The surface that this nanobody covered on its target, a bacterial proteic killer suppression protein, consisted of helical segments and neighbouring loops, including the start of the chain. It offered a mixture of charged side chains, small nonpolar patches and exposed backbone.

The target sequence: MIKSFRDRRTAAIARGTPSRKLPRDIQRTALKKLRQLEAATNLDDLRIPPGNRLEALRGNREGQHSIRINSQWRICFRFHDGDAHDVEIVDYH

The starting nanobody (VHH): QLQLVESGGGLVQAGGSMRLSCAASRNIELFFMGWHRQAPGKQRELVAKINRDRTKYADSVKGRFTISRDNTKNTVYLQMNSLKVEDTAVYYCAALNVETAELYWGQGTQVTVSS

The two are predicted to dock like this:
């Protein structure tokens, strides 16, 4: 379950509400990925589909994971006890 | 496409038990399944989910409710024990396609717990 969002634009997308703060072409895919994150019971659930490219992050984002929206955009989050925290759509160019 | 039909709801006394069923129109093996509920004037909330052999429950129902699935019958169950008045809600079955991320909802079944 998603317990918190890092910003209001990510929360809007998760509700199914368009955000003017994000590119229009990523928002449907972002919603699908957020639904997958909501449904996950552990990190291994997020390896399906393999295009998620589940990755443990390093450096400034140590303790976080990401799944891909596309080649540029990701959803970053902390995952603990079947819950996702600080969920954020991030430009990873 | 996937259709979900809940059944088994009704009136039950506090402390009682009830079993909900969710019949799917096709094989559910490629779906993450769950139960949600919505009480009057409240937001819909997760009750339980089952992904393959892994389950997770809302804190309010842990130890009282059990989710299970029978892939051969395309059916998900929610066994509800030690029911409380605060469990009164419409209960919805949900399914997420693991590959496409398409989300499907049932129409809901009413559960009313009387004191």
């Amino acid at each position: 379950m998603i317990k918190s969002f890092r910003d209001r634009r990510t929360a809007a997308i998760a509700r199914g509400t368009p955000s003017r703060k994000l590119p229009r072409d990523i928002q449907r895919t972002a919603l699908k990925k957020l639904r997958q994150l909501e449904a996950a019971t552990n990190l291994d659930d997020l390896r399906i589909p393999p295009g998620n490219r589940l990755e443990a992050l390093r450096g400034n984002r140590e303790g976080q994971h990401s799944i891909r929206i596309n080649s540029q955009w990701r959803i970053c989050f902390r995952f603990h006890d079947g819950d996702a925290h600080d969920v954020e759509i991030v430009d990873y160019h | 496409q996937l259709q979900l039909v809940e059944s088994g709801g009704g009136l039950v006394q506090a402390g009682g038990s009830m079993r909900l069923s969710c019949a799917a129109s096709r094989n559910i093996e490629l779906f993450f399944m769950g139960w949600h509920r919505q009480a009057p004037g409240k937001q819909r909330e997760l009750v339980a989910k089952i992904n393959r052999d892994r389950t997770k429950y809302a804190d309010s129902v842990k130890g009282r409710f059990t989710i299970s699935r029978d892939n051969t019958k395309n059916t998900v169950y929610l066994q509800m024990n030690s029911l409380k008045v605060e469990d009164t809600a419409v209960y919805y079955c949900a399914a997420l396609n693991v590959e496409t991320a398409e989300l499907y909802w049932g129409q809901g079944t009413q559960v009313t717990v009387s004191s």

All structures and binding outcomes here were predicted by computation, and none was measured in an assay. Residues are numbered sequentially along each chain, not by an antibody scheme. Every edit was made in the binder, and each variant was built on and compared with the best design so far, called the reference.

The first variant was Phe32→Ile + Glu99→Asp. Phe32, in CDR1, lay against target Ala39 and Asp45, while Glu99, in CDR3, only grazed target Gln36 and Pro49. When these edits were introduced, predicted binding weakened, and the starting design remained the reference. The complex could not be modelled reliably, so no contacts explained the loss.

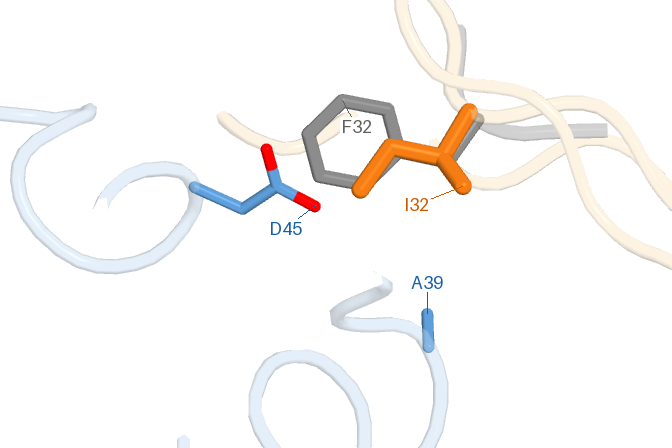
Phe32→Ile beside target Ala39 and Asp45, with the old side chain gray, the new one orange and target residues blue. Throughout, dashed lines are the polar contacts of just the one model drawn; some don't hold up in repeat predictions, and the text doesn't count them.

Next came Phe31→Tyr + Val98→Phe. Phe31, in CDR1, had no lasting target contact, and Val98, in CDR3, brushed target Gln36, Ile48 and Pro49. With this pair, the modelled association seemed to improve, and the variant became the reference. Tyr31 still made no lasting contact, but Phe98 formed a backbone hydrogen bond to target Gln36 and nestled among Gln36, Ala39, Ala40, Asp45, Leu46 and Ile48. The ring probably filled space that valine could not, although the edits were not tested separately.

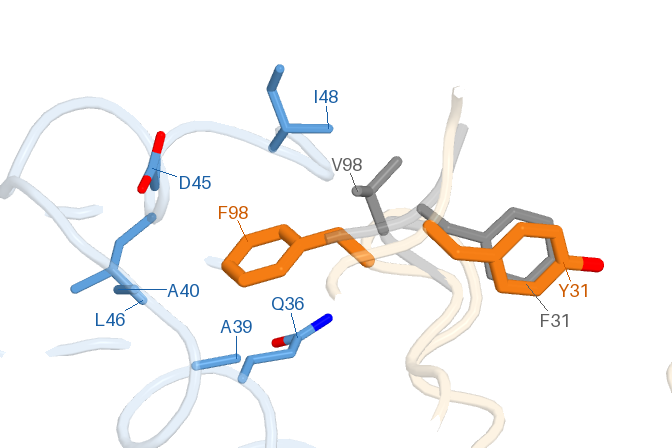
Phe31→Tyr + Val98→Phe, with target Gln36, Ala39, Asp45 and Ile48.

Arg54→Ile + Phe98→Tyr changed a CDR2 residue resting on target Thr41, along with the ring seated between target Gln36 and Ile48. Predicted binding moved downward, and the reference stood. Ile54 still met Thr41, but Tyr98 hardly reached the target, suggesting that the site accommodated the added hydroxyl poorly.

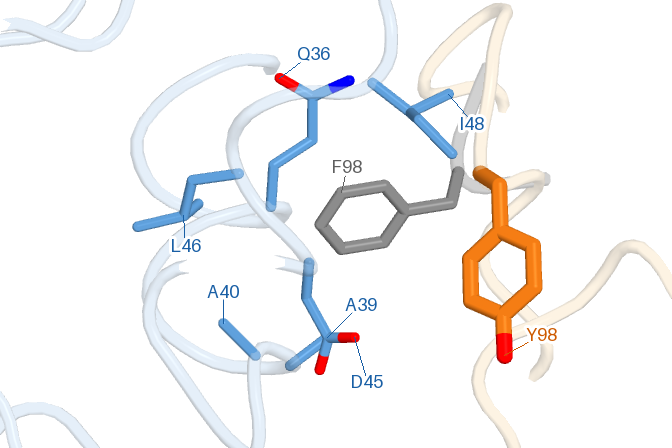
Phe98→Tyr among target Gln36, Ala39, Asp45 and Ile48.

Lys49→Tyr replaced a CDR2 lysine that touched target Ala39 and hydrogen-bonded to the backbone of Glu38, Ala39 and Ala40. After this edit, computed affinity was about level with the reference, which was kept. Tyr49 retained only the Ala39 contact. Perhaps the lysine's hydrogen bonds had done little more than repay the cost of drawing its charge out of water.

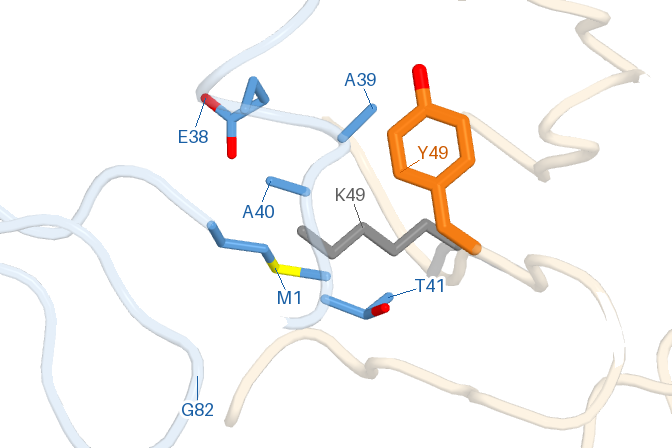
Lys49→Tyr near target Glu38, Ala39 and Ala40.

Leu96→Trp enlarged a CDR3 residue that leaned on target Arg35. In short, the prediction was far worse binding, and the edit was dropped. No dependable model of the complex emerged, so crowding by the bulky indole was only a plausible guess.

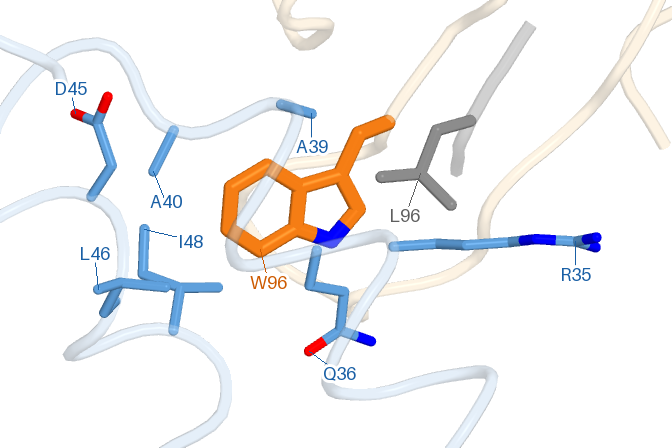
Leu96→Trp with target Arg35, Gln36 and Ala39.

Lys49→Met returned to the lysine bonded to the target backbone from Glu38 to Ala40. When it was introduced, predicted binding improved, giving a new reference. Met49 touched target Ala39 without those bonds, and binder Ala101 gained a backbone hydrogen bond to target Arg35. A neutral, flexible chain may have been cheaper to bury than lysine and easier to fit than tyrosine.

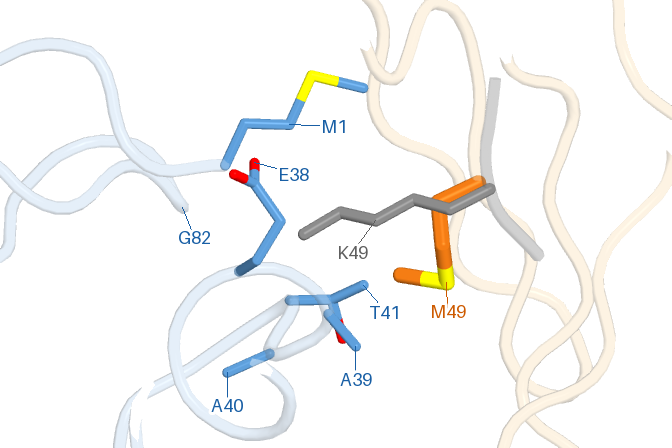
Lys49→Met near target Glu38, Ala39 and Ala40.

Phe98→His + Glu99→Phe altered adjacent CDR3 residues. In this reference, Phe98 contacted target Gln36, Ala39 and Asp45, and Glu99 lay on target Ile48. With these edits, the modelled association seemed to deteriorate, and neither was kept. His98 hydrogen-bonded to the Asp45 backbone and touched Ile48, while Phe99 made only glancing contact. The new polar bond probably did not make up for the lost phenyl packing.

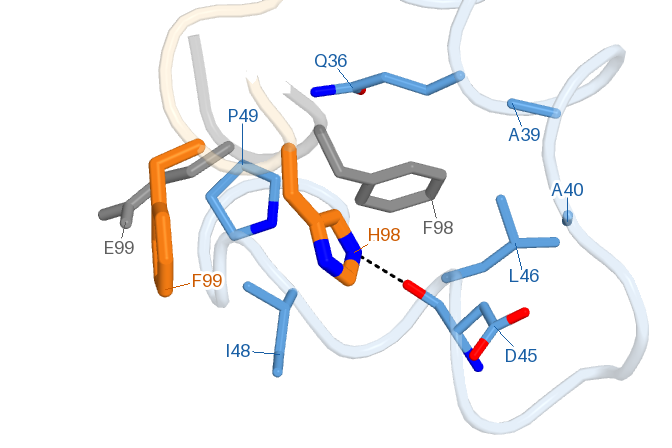
Phe98→His + Glu99→Phe with target Gln36, Asp45, Ile48 and Pro49.

Leu103→Thr shortened another CDR3 residue lying against target Arg35. The direction of predicted binding was downward, so leucine stayed. Thr103 scarcely reached Arg35, and binder Ala101 lost its hydrogen bond there. Arginine has a hydrocarbon stem beneath its charged tip, which leucine presumably covered better.

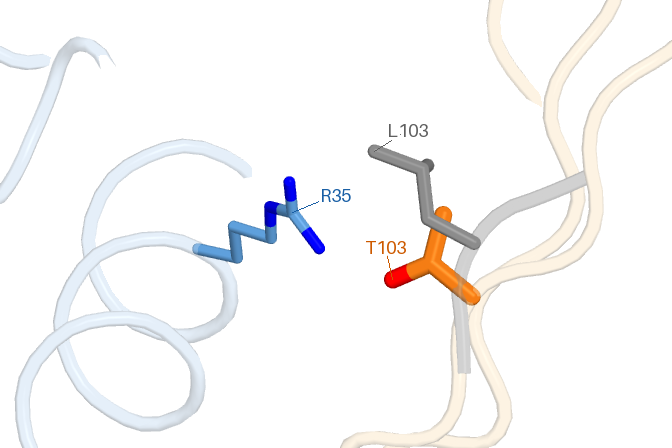
Leu103→Thr beside target Arg35.

Tyr57→Arg changed a CDR2 residue in faint contact with target Met1 and Lys3. After the edit, the binder showed a loss in computed affinity, and the reference held. Arg57 only skimmed Met1, and the bond from binder Ala101 to target Arg35 disappeared. Repulsion near Lys3 was possible, but the contacts gave no clear cause.

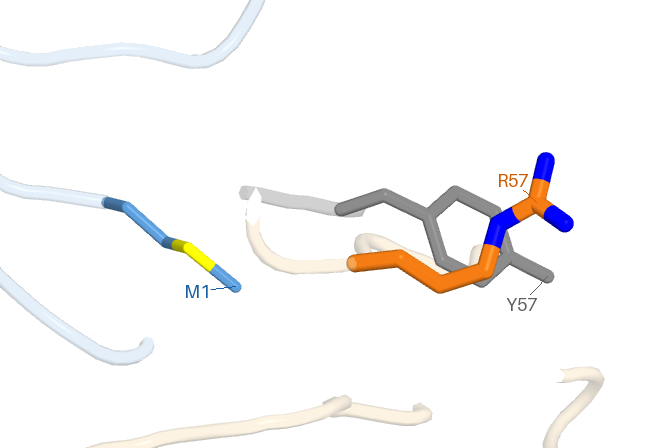
Tyr57→Arg beside target Met1.

Phe32→Met + Phe98→Tyr replaced two rings that both touched target Ala39, with Phe98 also meeting Gln36 and Asp45. Put briefly, much worse binding was expected, and the variant was set aside. It could not be placed on the target with confidence. The result fitted the earlier losses involving these positions, without separating their effects.

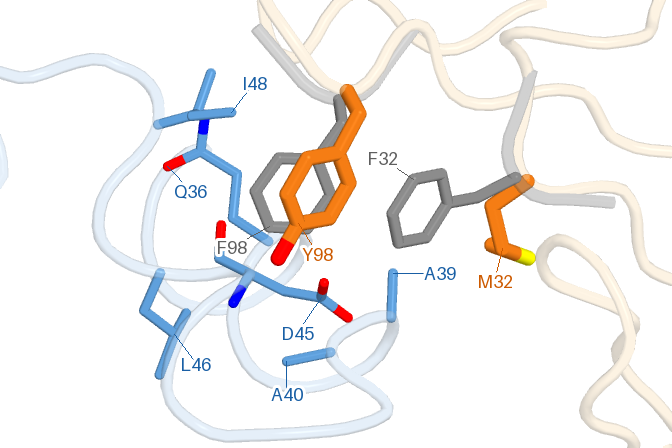
Phe32→Met + Phe98→Tyr with target Gln36, Ala39, Asp45 and Ile48.

In Arg54→Tyr + Glu99→Asp, the old residues rested on target Thr41 and Ile48, respectively. When the pair was introduced, predicted binding weakened greatly, leaving the reference unchanged. Tyr54 kept the Thr41 contact, whereas the shorter Asp99 all but lost Ile48. These modest changes did not readily explain so large a drop.

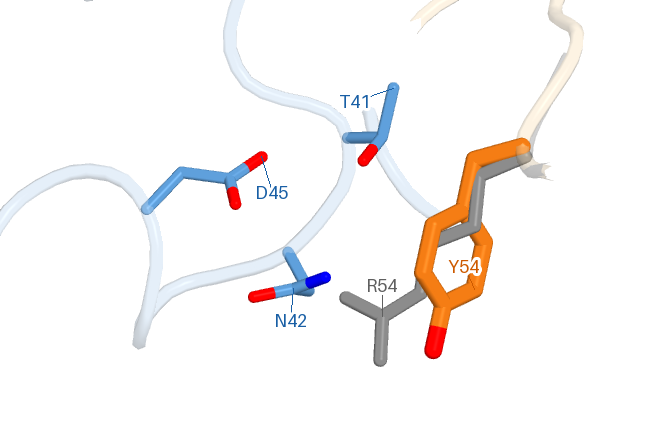
Arg54→Tyr near target Thr41, Asn42 and Asp45.

Met49→Lys + Thr100→Asp restored lysine where methionine touched target Ala39, and changed a CDR3 threonine that grazed target Lys32. With both edits, the modelled association seemed to worsen, and they were discarded. Lys49 regained bonds to the backbone of target Glu38 and Ala40, but Asp100 formed no salt bridge with Lys32, and binder Phe98 lost its contact with target Ala39. Undoing the methionine gain may have accounted for the decline.

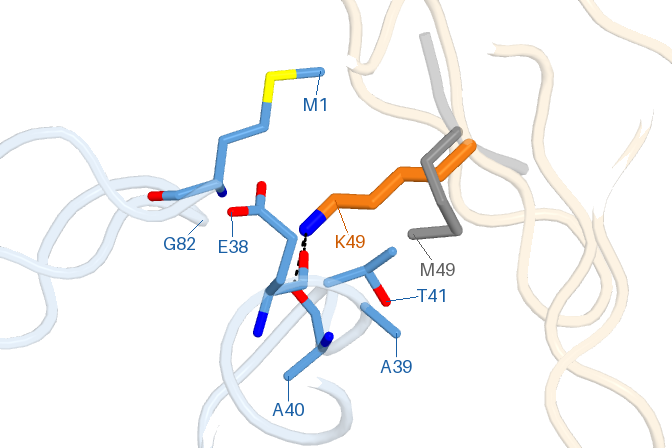
Met49→Lys near target Glu38, Ala39, Ala40 and Thr41.

Met49→Lys + Asn51→Tyr paired the same reversal beside target Ala39 with an edit of a CDR2 asparagine that by then only brushed target Thr41 and Asp45. Predicted binding moved sharply upward, and this variant became the reference. Lys49 touched target Met1, Ala39 and Thr41 and bonded to the backbone of Glu38, Ala40 and Gly82. Binder Arg54 gained a salt bridge with target Asp45, and binder Lys56 settled against target Asp81. Only Tyr51 distinguished this design from the reference that preceded Met49, which pointed to it as the source of the gain. Yet it hardly touched the target, so it may have acted by repositioning its CDR2 neighbours.

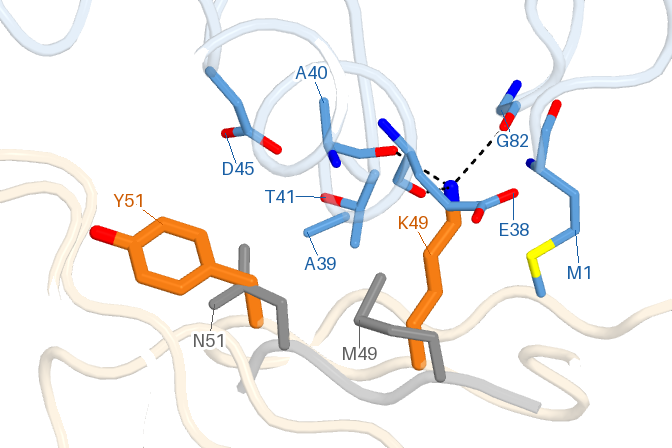
Met49→Lys + Asn51→Tyr with target Met1, Glu38, Ala40, Thr41, Asp45 and Gly82.

Lys56→Tyr + Ala101→Asp followed. Lys56, in CDR2, formed a salt bridge with target Asp81 and touched Thr41 and Gly82, while Ala101, in CDR3, sat against target Lys32. After these edits, computed affinity fell steeply, and the reference was retained. No trustworthy structure resulted, so loss of the salt bridge remained just one candidate cause.

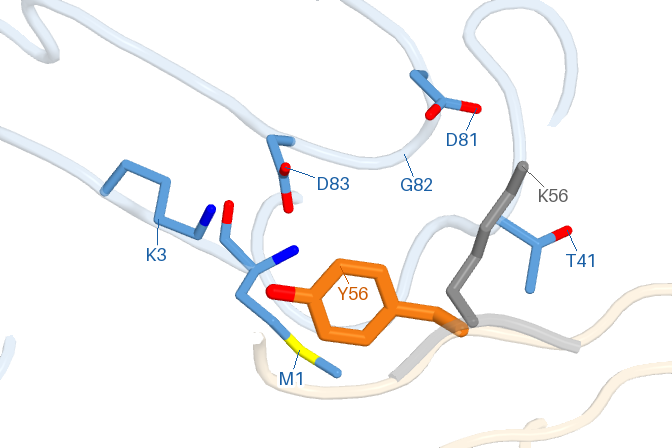
Lys56→Tyr, laid onto the earlier design's pose, near target Thr41, Asp81, Gly82 and Asp83.

Phe98→Asp, made alone, replaced the ring lying among target Gln36, Ala39, Ala40, Asp45 and Ile48. The prediction, in short, was far worse binding, so phenylalanine stayed. Asp98 lost both the packing and the backbone bond to Gln36. A small, charged side chain was probably ill suited to a partly nonpolar site bordered by acidic Asp45.

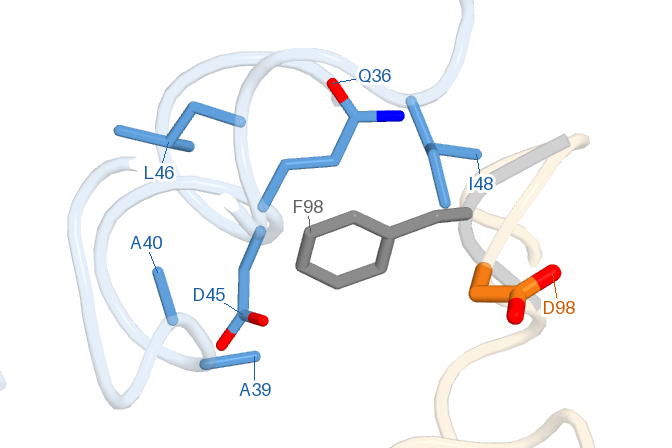
Phe98→Asp among target Gln36, Ala39, Asp45 and Ile48.

Phe98→Leu + Leu103→Glu changed that same ring together with the leucine on target Arg35. When they were introduced, predicted binding weakened greatly, and neither was carried forward. Leu98 kept its hold on target Gln36 and Ile48 but no longer covered Ala39, Ala40 or Asp45. Glu103 stayed against Arg35 and added a salt bridge, which apparently could not offset the losses.

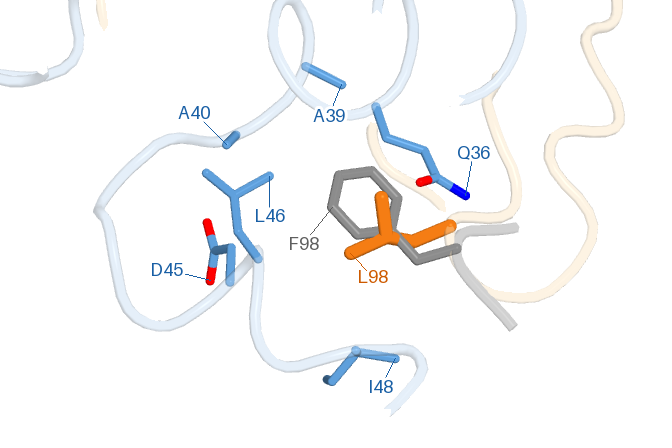
Phe98→Leu among target Gln36, Ala39, Asp45 and Ile48.

The best design overall carried Phe31→Tyr + Asn51→Tyr + Val98→Phe, with position 49 back at its original lysine. It was predicted to bind far better than the start, through a confidently modelled interface.

Its sequence: QLQLVESGGGLVQAGGSMRLSCAASRNIELYFMGWHRQAPGKQRELVAKIYRDRTKYADSVKGRFTISRDNTKNTVYLQMNSLKVEDTAVYYCAALNFETAELYWGQGTQVTVSS

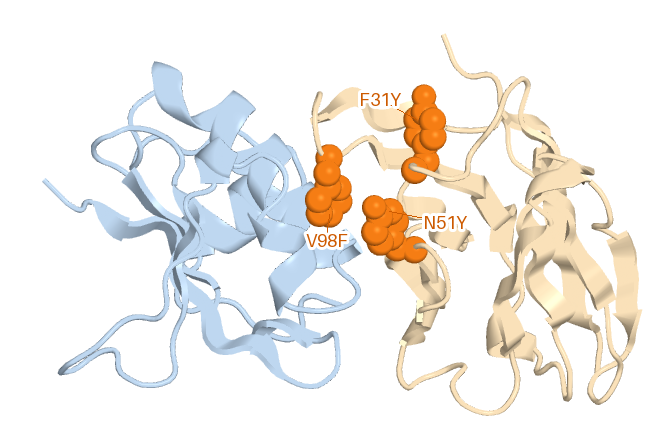
The whole final complex, with the target pale blue, the binder pale orange and side chains that differ from the start as orange spheres.

In CDR3, the predictions favored phenylalanine at binder position 98, spanning the target patch around Gln36, Ala39 and Ile48, and leucines at 96 and 103 against target Arg35. They also favored keeping binder Phe32 on target Ala39 and binder Glu99 on target Ile48, though those positions were only edited alongside others.

In CDR2, the favored combination was tyrosine at 51 with lysine at 49 reaching the target backbone; when 51 was asparagine, methionine did better at 49. Positive side chains at 54 and 56 complemented target Asp45 and Asp81, although neither was tested alone.

The predictions argued against tryptophan at binder position 96, aspartate at 98, threonine at 103 and arginine at 57. Every variant that replaced Phe98 fared worse, even when it gained a hydrogen bond or salt bridge, so the predictions favored preserving that ring's packing before adding polar contacts.